Student: The target is an N-acyl amino acid synthase FeeM catalytic core domain-containing protein from Cystobacterineae.

Its sequence is: MRHLVRQGLRWLPQEVQERLVRSLSRIDSASLACVSIKVAESPAELEAAARVLHEGYVHRGLISPHSEGVQVTPHLLLPSTVILVAKVADEVVGTVSLHVDSPQGLPLDKTFADVVGKLRAQGRRLAEVGALCIARRHRSVGVVQMLNKMVYRTSGLLGVDDMVMTVHPDAEVMYRSFLPTERVGERRRYQGLSEKALAICLRLRVKDAPRELLQRFGSRPSNANPYHFYCVREEPGFQFPAEPDFLERFQGPRARAVAHLARLRPDVIAALGPGERAHLNSVLPFALPHPVAPSRPSRSVPALAYS

The starting minibinder, of 77 residues, is: MTEKQREKLIEKMEKKMEKMSDAELQNLLFDAGYGLMTQKDIHEFLGDDDEEDADTEYDIMDAFFIALLYMLARRNR

This is the structural model for those sequences.
Amino acid sequence: MRHLVRQGLRWLPQEVQERLVRSLSRIDSASLACVSIKVAESPAELEAAARVLHEGYVHRGLISPHSEGVQVTPHLLLPSTVILVAKVADEVVGTVSLHVDSPQGLPLDKTFADVVGKLRAQGRRLAEVGALCIARRHRSVGVVQMLNKMVYRTSGLLGVDDMVMTVHPDAEVMYRSFLPTERVGERRRYQGLSEKALAICLRLRVKDAPRELLQRFGSRPSNANPYHFYCVREEPGFQFPAEPDFLERFQGPRARAVAHLARLRPDVIAALGPGERAHLNSVLPFALPHPVAPSRPSRSVPALAYS
Amino acid sequence: MTEKQREKLIEKMEKKMEKMSDAELQNLLFDAGYGLMTQKDIHEFLGDDDEEDADTEYDIMDAFFIALLYMLARRNR
């Protein structure tokens, strides 16, 4: 043990590191019990998610603070982007985004176009996981675990074949230890963030994951069993919205929520290209007013999954 | 990080972790392992008040594995 610590365990083979991490697979029922997960549908929920995202990205140095205190990107203005929120005592304390692939593409296309292009050519239905953020005062393993669980379960409900994500290379061990992800994109500089940002691309085969989790963890007690946690344990408070066009159009409270975010960040709307603006108007039940041209273009920041 | 800086990190972390519950250790592990911990966070955790220590850029994954091994050893007592 002392020798391993002195040399840095990062020198061990990846598989050995993952085995060490898996020894900490304990799932704390008390930590989970206070957390509920929901698809964000209202102006209040989407704004709260955007504020948690802004706080987390500013804290990690990924963006400069904006005076409105909300983070909005063009991809968050697509109905095919499903935003999950974690709530504790009715407060939004965490968020994660699932970008279901569409003709408008994925945030990941900027950095790993080769990877996703290959998967698309194989006929795989893709969704990108990104924008994981936890409010600093609610950092707990239960919030992270519930967000990870429910983004996976949502992908299954939507018929996704592959979840894809970009992560910092240092985080690979965590993402591979409890979920059967595989590296499909090698280390490279992440496009659209700091020139020092590094990323790898991971893939989870959604329909194969239960079998792989069962094989690896099925014999463990339920409180240390990722198969039981991800695939067996029900979360009866979670419901995916029933609207038949949920991924294709904004309707009801979601339409108002997107309009509200657009009013908070008119610079994001003004910086859209003509095709992006036309698409946004086509997926809303109303046209957004054209803002005046911005004095300088806003920088779009792609969401990084879990890093 | 130099080997001297790593040994100092190990010592500081052991002192802090002695006072932490299993739940607190697990939260530290998840923050570090998922890439949610920053240099500001680790300096705050260690209580760095020396200017030389406050300028150190720690390897957060080293801190992750130090905490992981500490928790495993504590569970075997």

Where does it sit?

Tutor: Against the target's N-terminal helices and a neighbouring surface around Val141 and Met174, a hydrophobic site bordered by arginines. All structures and binding outcomes here are computational estimates, not measurements.

Student: What does p.Phe65Ala do? In helix 5, the phenylalanine contacts target Leu9, Arg10 and Gln17.

Tutor: Computed binding goes up, and this variant becomes the incumbent. Alanine only grazes target Leu9 and Leu12, but binder Arg6 and Ile66 now reach Leu9, and binder Leu68 meets target Gln17. Removing the ring probably lets its neighbours settle closer.

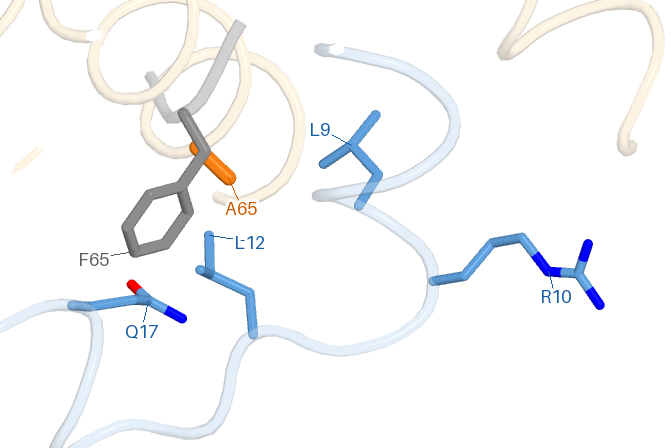
The p.Phe65Ala site, with the old side chain gray, the new one orange, and target Leu9, Arg10, Leu12 and Gln17 blue. Dashes in these pictures mark polar contacts in a single prediction; the text follows the consensus of the predictions, so the two can differ.

Student: And p.Ile10Glu, where helix 1 lies against target Arg2, Val5, Arg6 and Leu9?

Tutor: It ranks about the same, so the incumbent stays. Glutamate forms a salt bridge with target Arg6, which may just offset the lost hydrophobic contact.

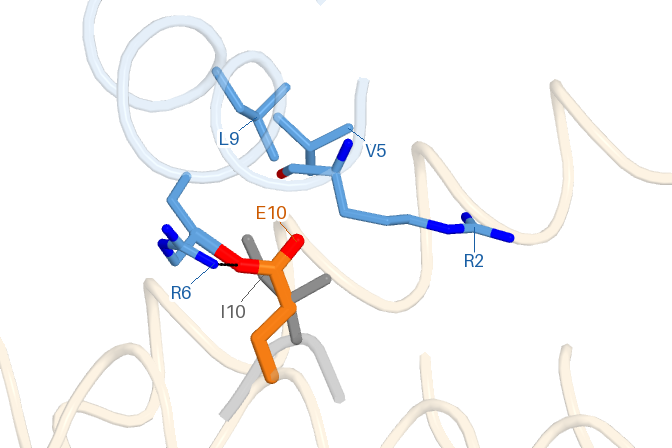
Mutation p.Ile10Glu beside target Arg2, Val5, Arg6 and Leu9.

Student: Binder Glu44, in helix 3, has a salt bridge to target Arg136. What about p.Glu44Leu?

Tutor: Computed binding is essentially unchanged, and glutamate stays. Leucine finds no lasting partner, but binder Lys40 also ends its close approach to Arg136, so reduced repulsion may compensate.

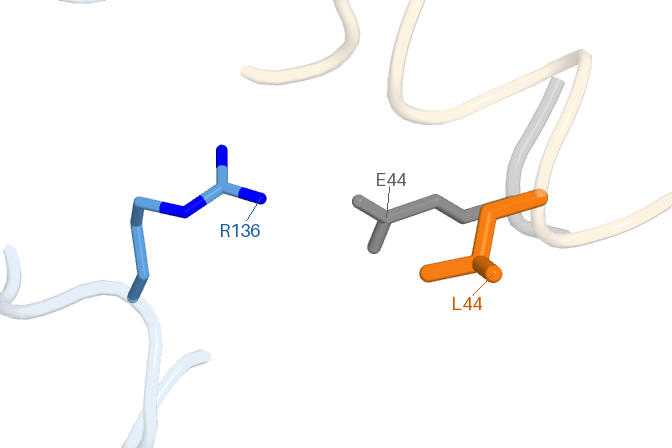
Mutation p.Glu44Leu with target Arg136.

Student: How does p.Gln26Asn fare? This helix 2 glutamine touches target Ser25 and hydrogen-bonds to the backbone of Leu24.

Tutor: It ranks far worse. Asparagine merely brushes target Arg26 and Val141. One methylene shorter, it probably cannot bring its amide to the target backbone.

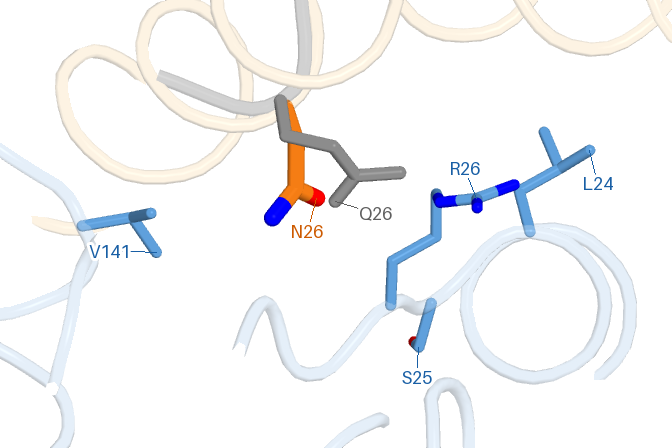
Mutation p.Gln26Asn among target Leu24, Ser25, Arg26 and Val141.

Student: In a binder loop, Leu36 rests against target Arg139 and hydrogen-bonds to it through its own backbone. What follows from p.Leu36Ile?

Tutor: Computed binding goes down. The hydrogen bond disappears, leaving only glancing contact with target Arg60 and Arg139. Branching next to the backbone may distort the loop.

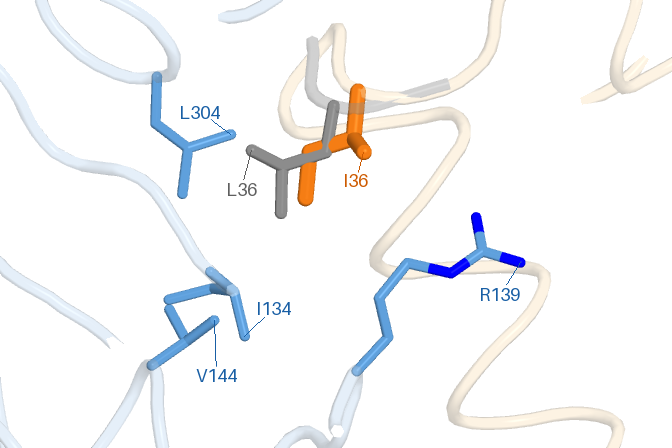
Mutation p.Leu36Ile with target Ile134, Arg139, Val144 and Leu304.

Student: And p.Leu36Gly, at that same contact with target Arg139?

Tutor: It is predicted to diminish binding greatly. The binder cannot be placed reliably, so there are no new contacts to interpret. Glycine may leave the loop too flexible.

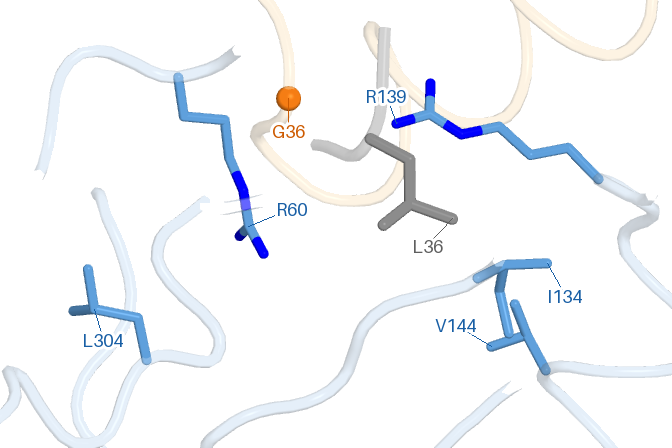
Mutation p.Leu36Gly with target Arg60, Ile134, Arg139 and Val144.

Student: What about p.Arg77Gln? The binder's terminal arginine only skims target Met1.

Tutor: This ranks better and joins p.Phe65Ala in the incumbent. Glutamine hardly meets Met1 either, so local contacts do not explain the gain. Elsewhere, binder Gln26 gains contact with target Arg26 and Val141 while losing its bond to Leu24. Shedding a positive charge might help against such an arginine-rich site.

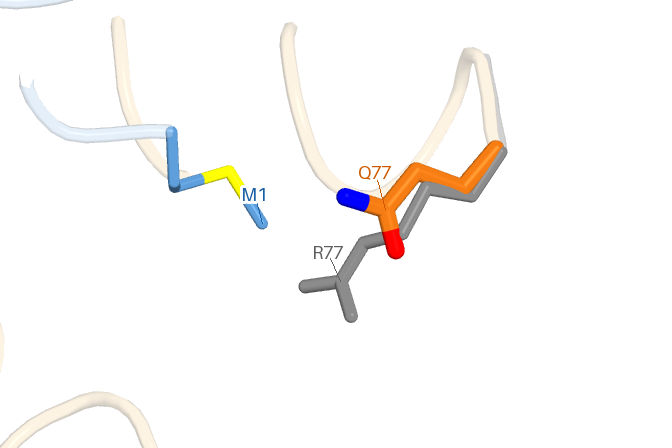
Mutation p.Arg77Gln beside target Met1.

Student: Binder Tyr70, in helix 5, leans on target Met1. How does p.Tyr70Leu compare?

Tutor: It ranks worse than the incumbent. Leucine keeps no stable contact with the target, suggesting that the longer aromatic side chain is needed to reach Met1.

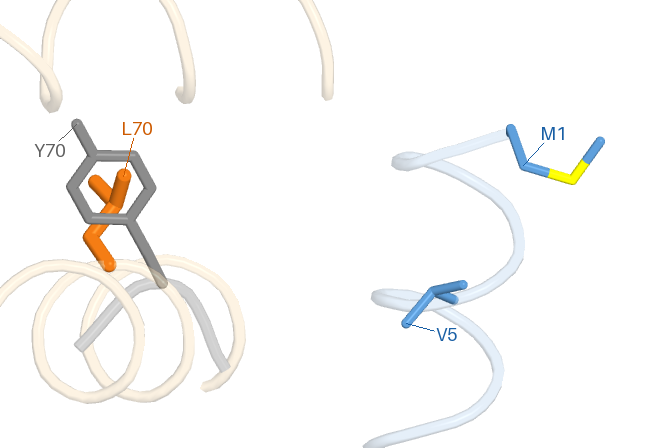
Mutation p.Tyr70Leu with target Met1 and Val5.

Student: In the same helix, Phe64 contacts target Val173 and Met174. What does p.Phe64Tyr do?

Tutor: Computed binding goes down. Tyrosine hydrogen-bonds to target Gln17 but gives up both hydrophobic contacts. Its hydroxyl probably draws the ring away from a patch better suited to phenylalanine.

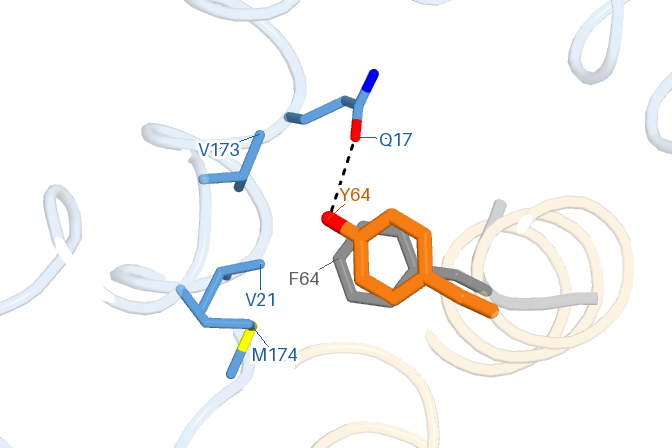
Mutation p.Phe64Tyr among target Gln17, Val21, Val173 and Met174.

Student: What of p.Leu36Ser, where the loop backbone bonds to target Arg139?

Tutor: That variant ranks far worse, and its placement on the target is uncertain. Small, polar serine may lack the hydrophobic bulk that holds this loop in shape.

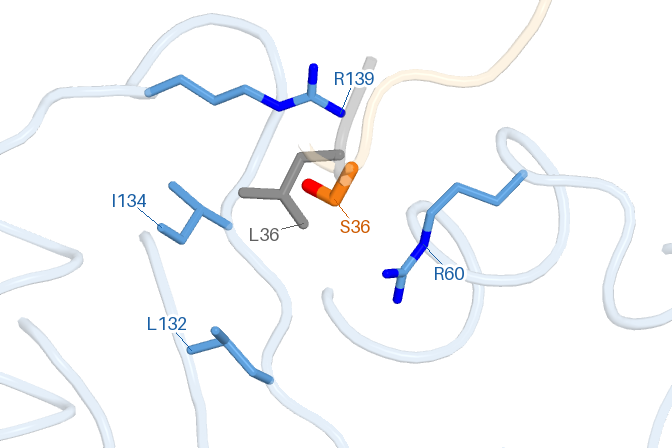
The p.Leu36Ser variant laid onto the incumbent's pose, with target Arg60, Leu132, Ile134 and Arg139.

Student: And p.Leu68Arg? This helix 5 leucine sits against target Gln17, Leu20 and Val21.

Tutor: Computed binding goes down sharply. Arginine hydrogen-bonds to Gln17 and still touches Val21, but loses Leu20, while binder Ile66 parts from target Leu9. Placing a charge on this hydrophobic surface likely costs more than the new bond returns.

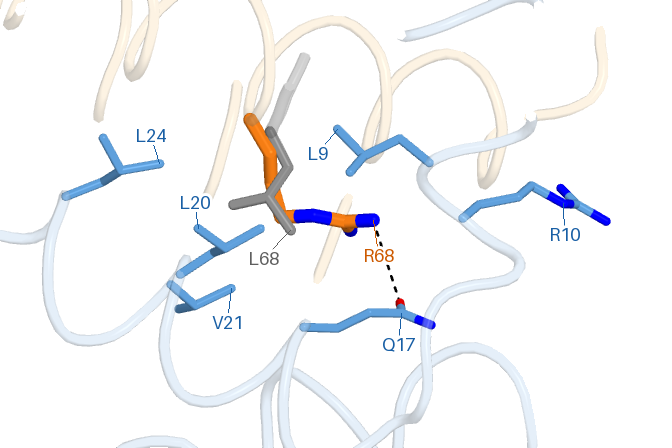
Mutation p.Leu68Arg amid target Leu9, Gln17, Leu20, Val21 and Leu24.

Student: Further along that helix, Ala73 touches target Met1. What happens with p.Ala73Val?

Tutor: The ranking hardly moves, so alanine remains. Valine keeps Met1 and adds target Leu4, but binder Arg75 loses its hydrogen bond to the backbone of target Ser23. The two effects may cancel.

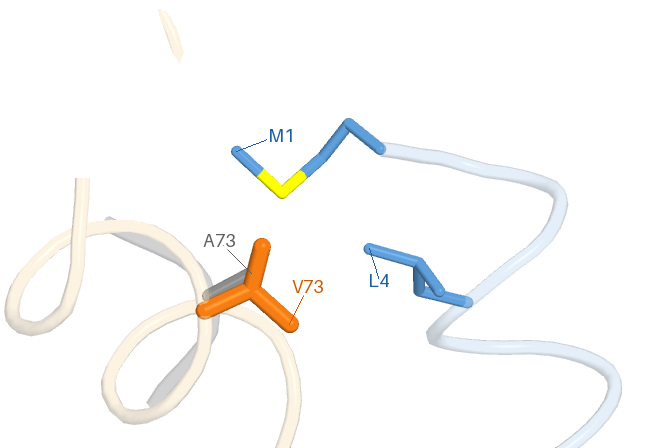
Mutation p.Ala73Val beside target Met1 and Leu4.

Student: Binder Asn27, in helix 2, contacts target Val141 and hydrogen-bonds to its backbone. What about p.Asn27Phe?

Tutor: The mutation is predicted to diminish binding. Phenylalanine lies against target Arg139, Ser140 and Val141, and the binder shifts, rearranging the contacts of helix 1. The ring cannot replace the amide's hydrogen bond, which probably helps position the binder.

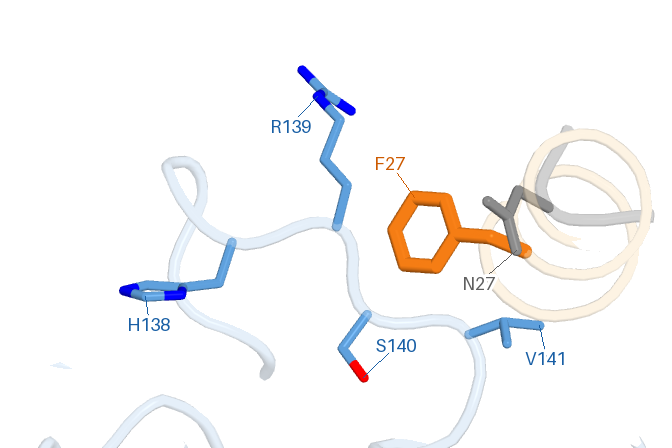
Mutation p.Asn27Phe with target His138, Arg139, Ser140 and Val141.

Student: How does p.Glu14Trp fare? This helix 1 glutamate has a salt bridge to target Arg2 and a hydrogen bond to its backbone.

Tutor: Computed binding holds about level, and the incumbent stands. Tryptophan spreads over target Met1, Arg2 and Val5, while binder Tyr70 loses Met1. The new packing apparently makes up for what is lost.

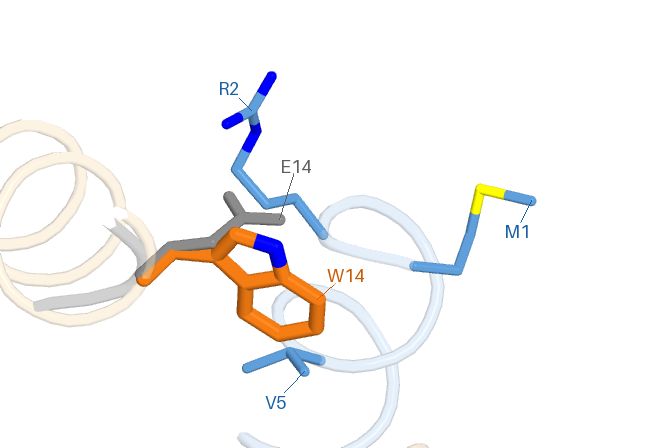
Mutation p.Glu14Trp beside target Met1, Arg2 and Val5.

Student: And p.Met37Arg, at a loop position that only brushes target Arg139?

Tutor: It ranks worse. The arginine has no persistent target partner, so the contacts offer little explanation. Repulsion from target Arg60 and Arg139 is one possibility.

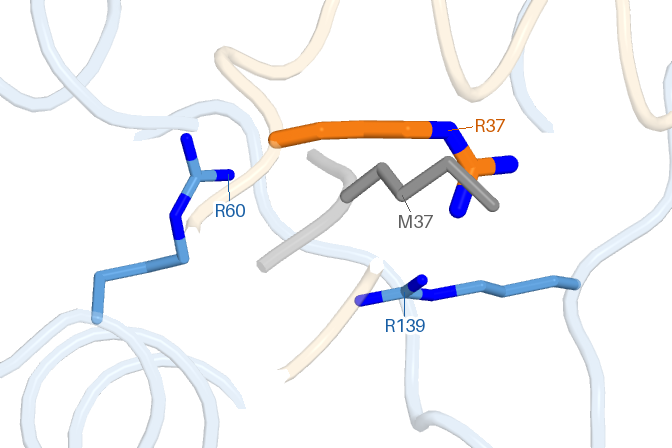
Mutation p.Met37Arg with target Arg60 and Arg139.

Student: What does p.Leu36Met do, given the leucine's backbone bond to target Arg139?

Tutor: It ranks roughly level with the incumbent, and leucine stays. Methionine preserves the bond and nestles against target Ile134 and Arg139. Taken with isoleucine, glycine and serine, this suggests a need for hydrophobic bulk without branching next to the backbone.

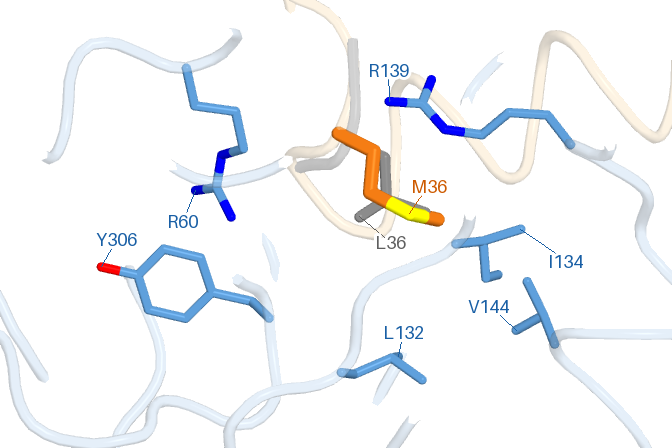
Mutation p.Leu36Met among target Arg60, Leu132, Ile134, Arg139 and Val144.

Student: Binder Phe30, in helix 2, contacts target Val141, Met174 and Phe178. What about p.Phe30Leu?

Tutor: Computed binding goes down. Leucine retains Val141 and Met174 but misses Phe178, so the contact between the two aromatic rings probably matters.

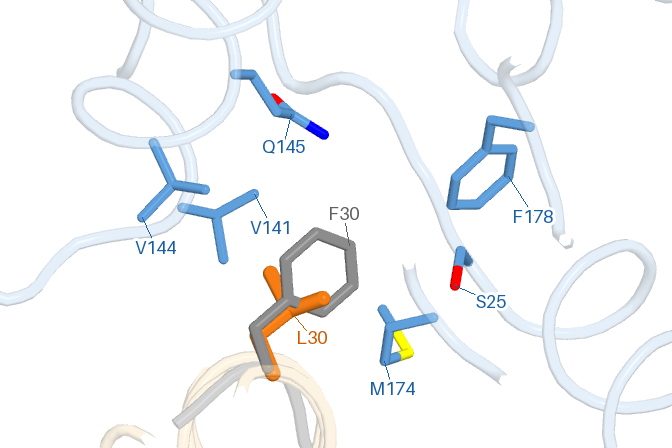
Mutation p.Phe30Leu amid target Val141, Val144, Gln145, Met174 and Phe178.

Student: Which design comes out best overall?

Tutor: The one carrying p.Phe65Ala/p.Arg77Gln. It ranks far better than the start, and its interface is predicted with confidence.

Its sequence is: MTEKQREKLIEKMEKKMEKMSDAELQNLLFDAGYGLMTQKDIHEFLGDDDEEDADTEYDIMDAFAIALLYMLARRNQ

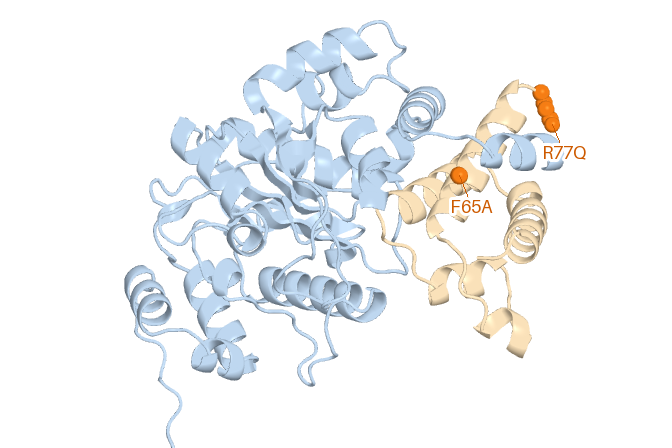
The whole final complex, with the target pale blue, the binder pale orange, and binder Ala65 and Gln77 side chains as orange spheres.

Student: So what does this target want from a binder?

Tutor: The predictions favor a hydrophobic centre, with binder Phe30 and Phe64 around target Met174, binder Leu68 on target Leu20 and Val21, and binder Tyr70 reaching target Met1. Alanine suits position 65, probably by making room for its neighbours. They also favor the binder's Gln26 and Asn27 amides, which bond to the target backbone, and leucine or methionine at 36, beside target Arg139. Binder Tyr34 and Asp41 make modelled bonds to target Asn148 and Arg139 respectively, though no variant tests them. Binder positions 10, 14, 44 and 73 tolerate the replacements tried.

On the binder, the predictions argue against arginine at 37, 68 or 77, a shorter amide at 26, a bulky ring at 27, leucine in place of the aromatics at 30 or 70, a hydroxyl on the ring at 64, and small or beta-branched residues at 36.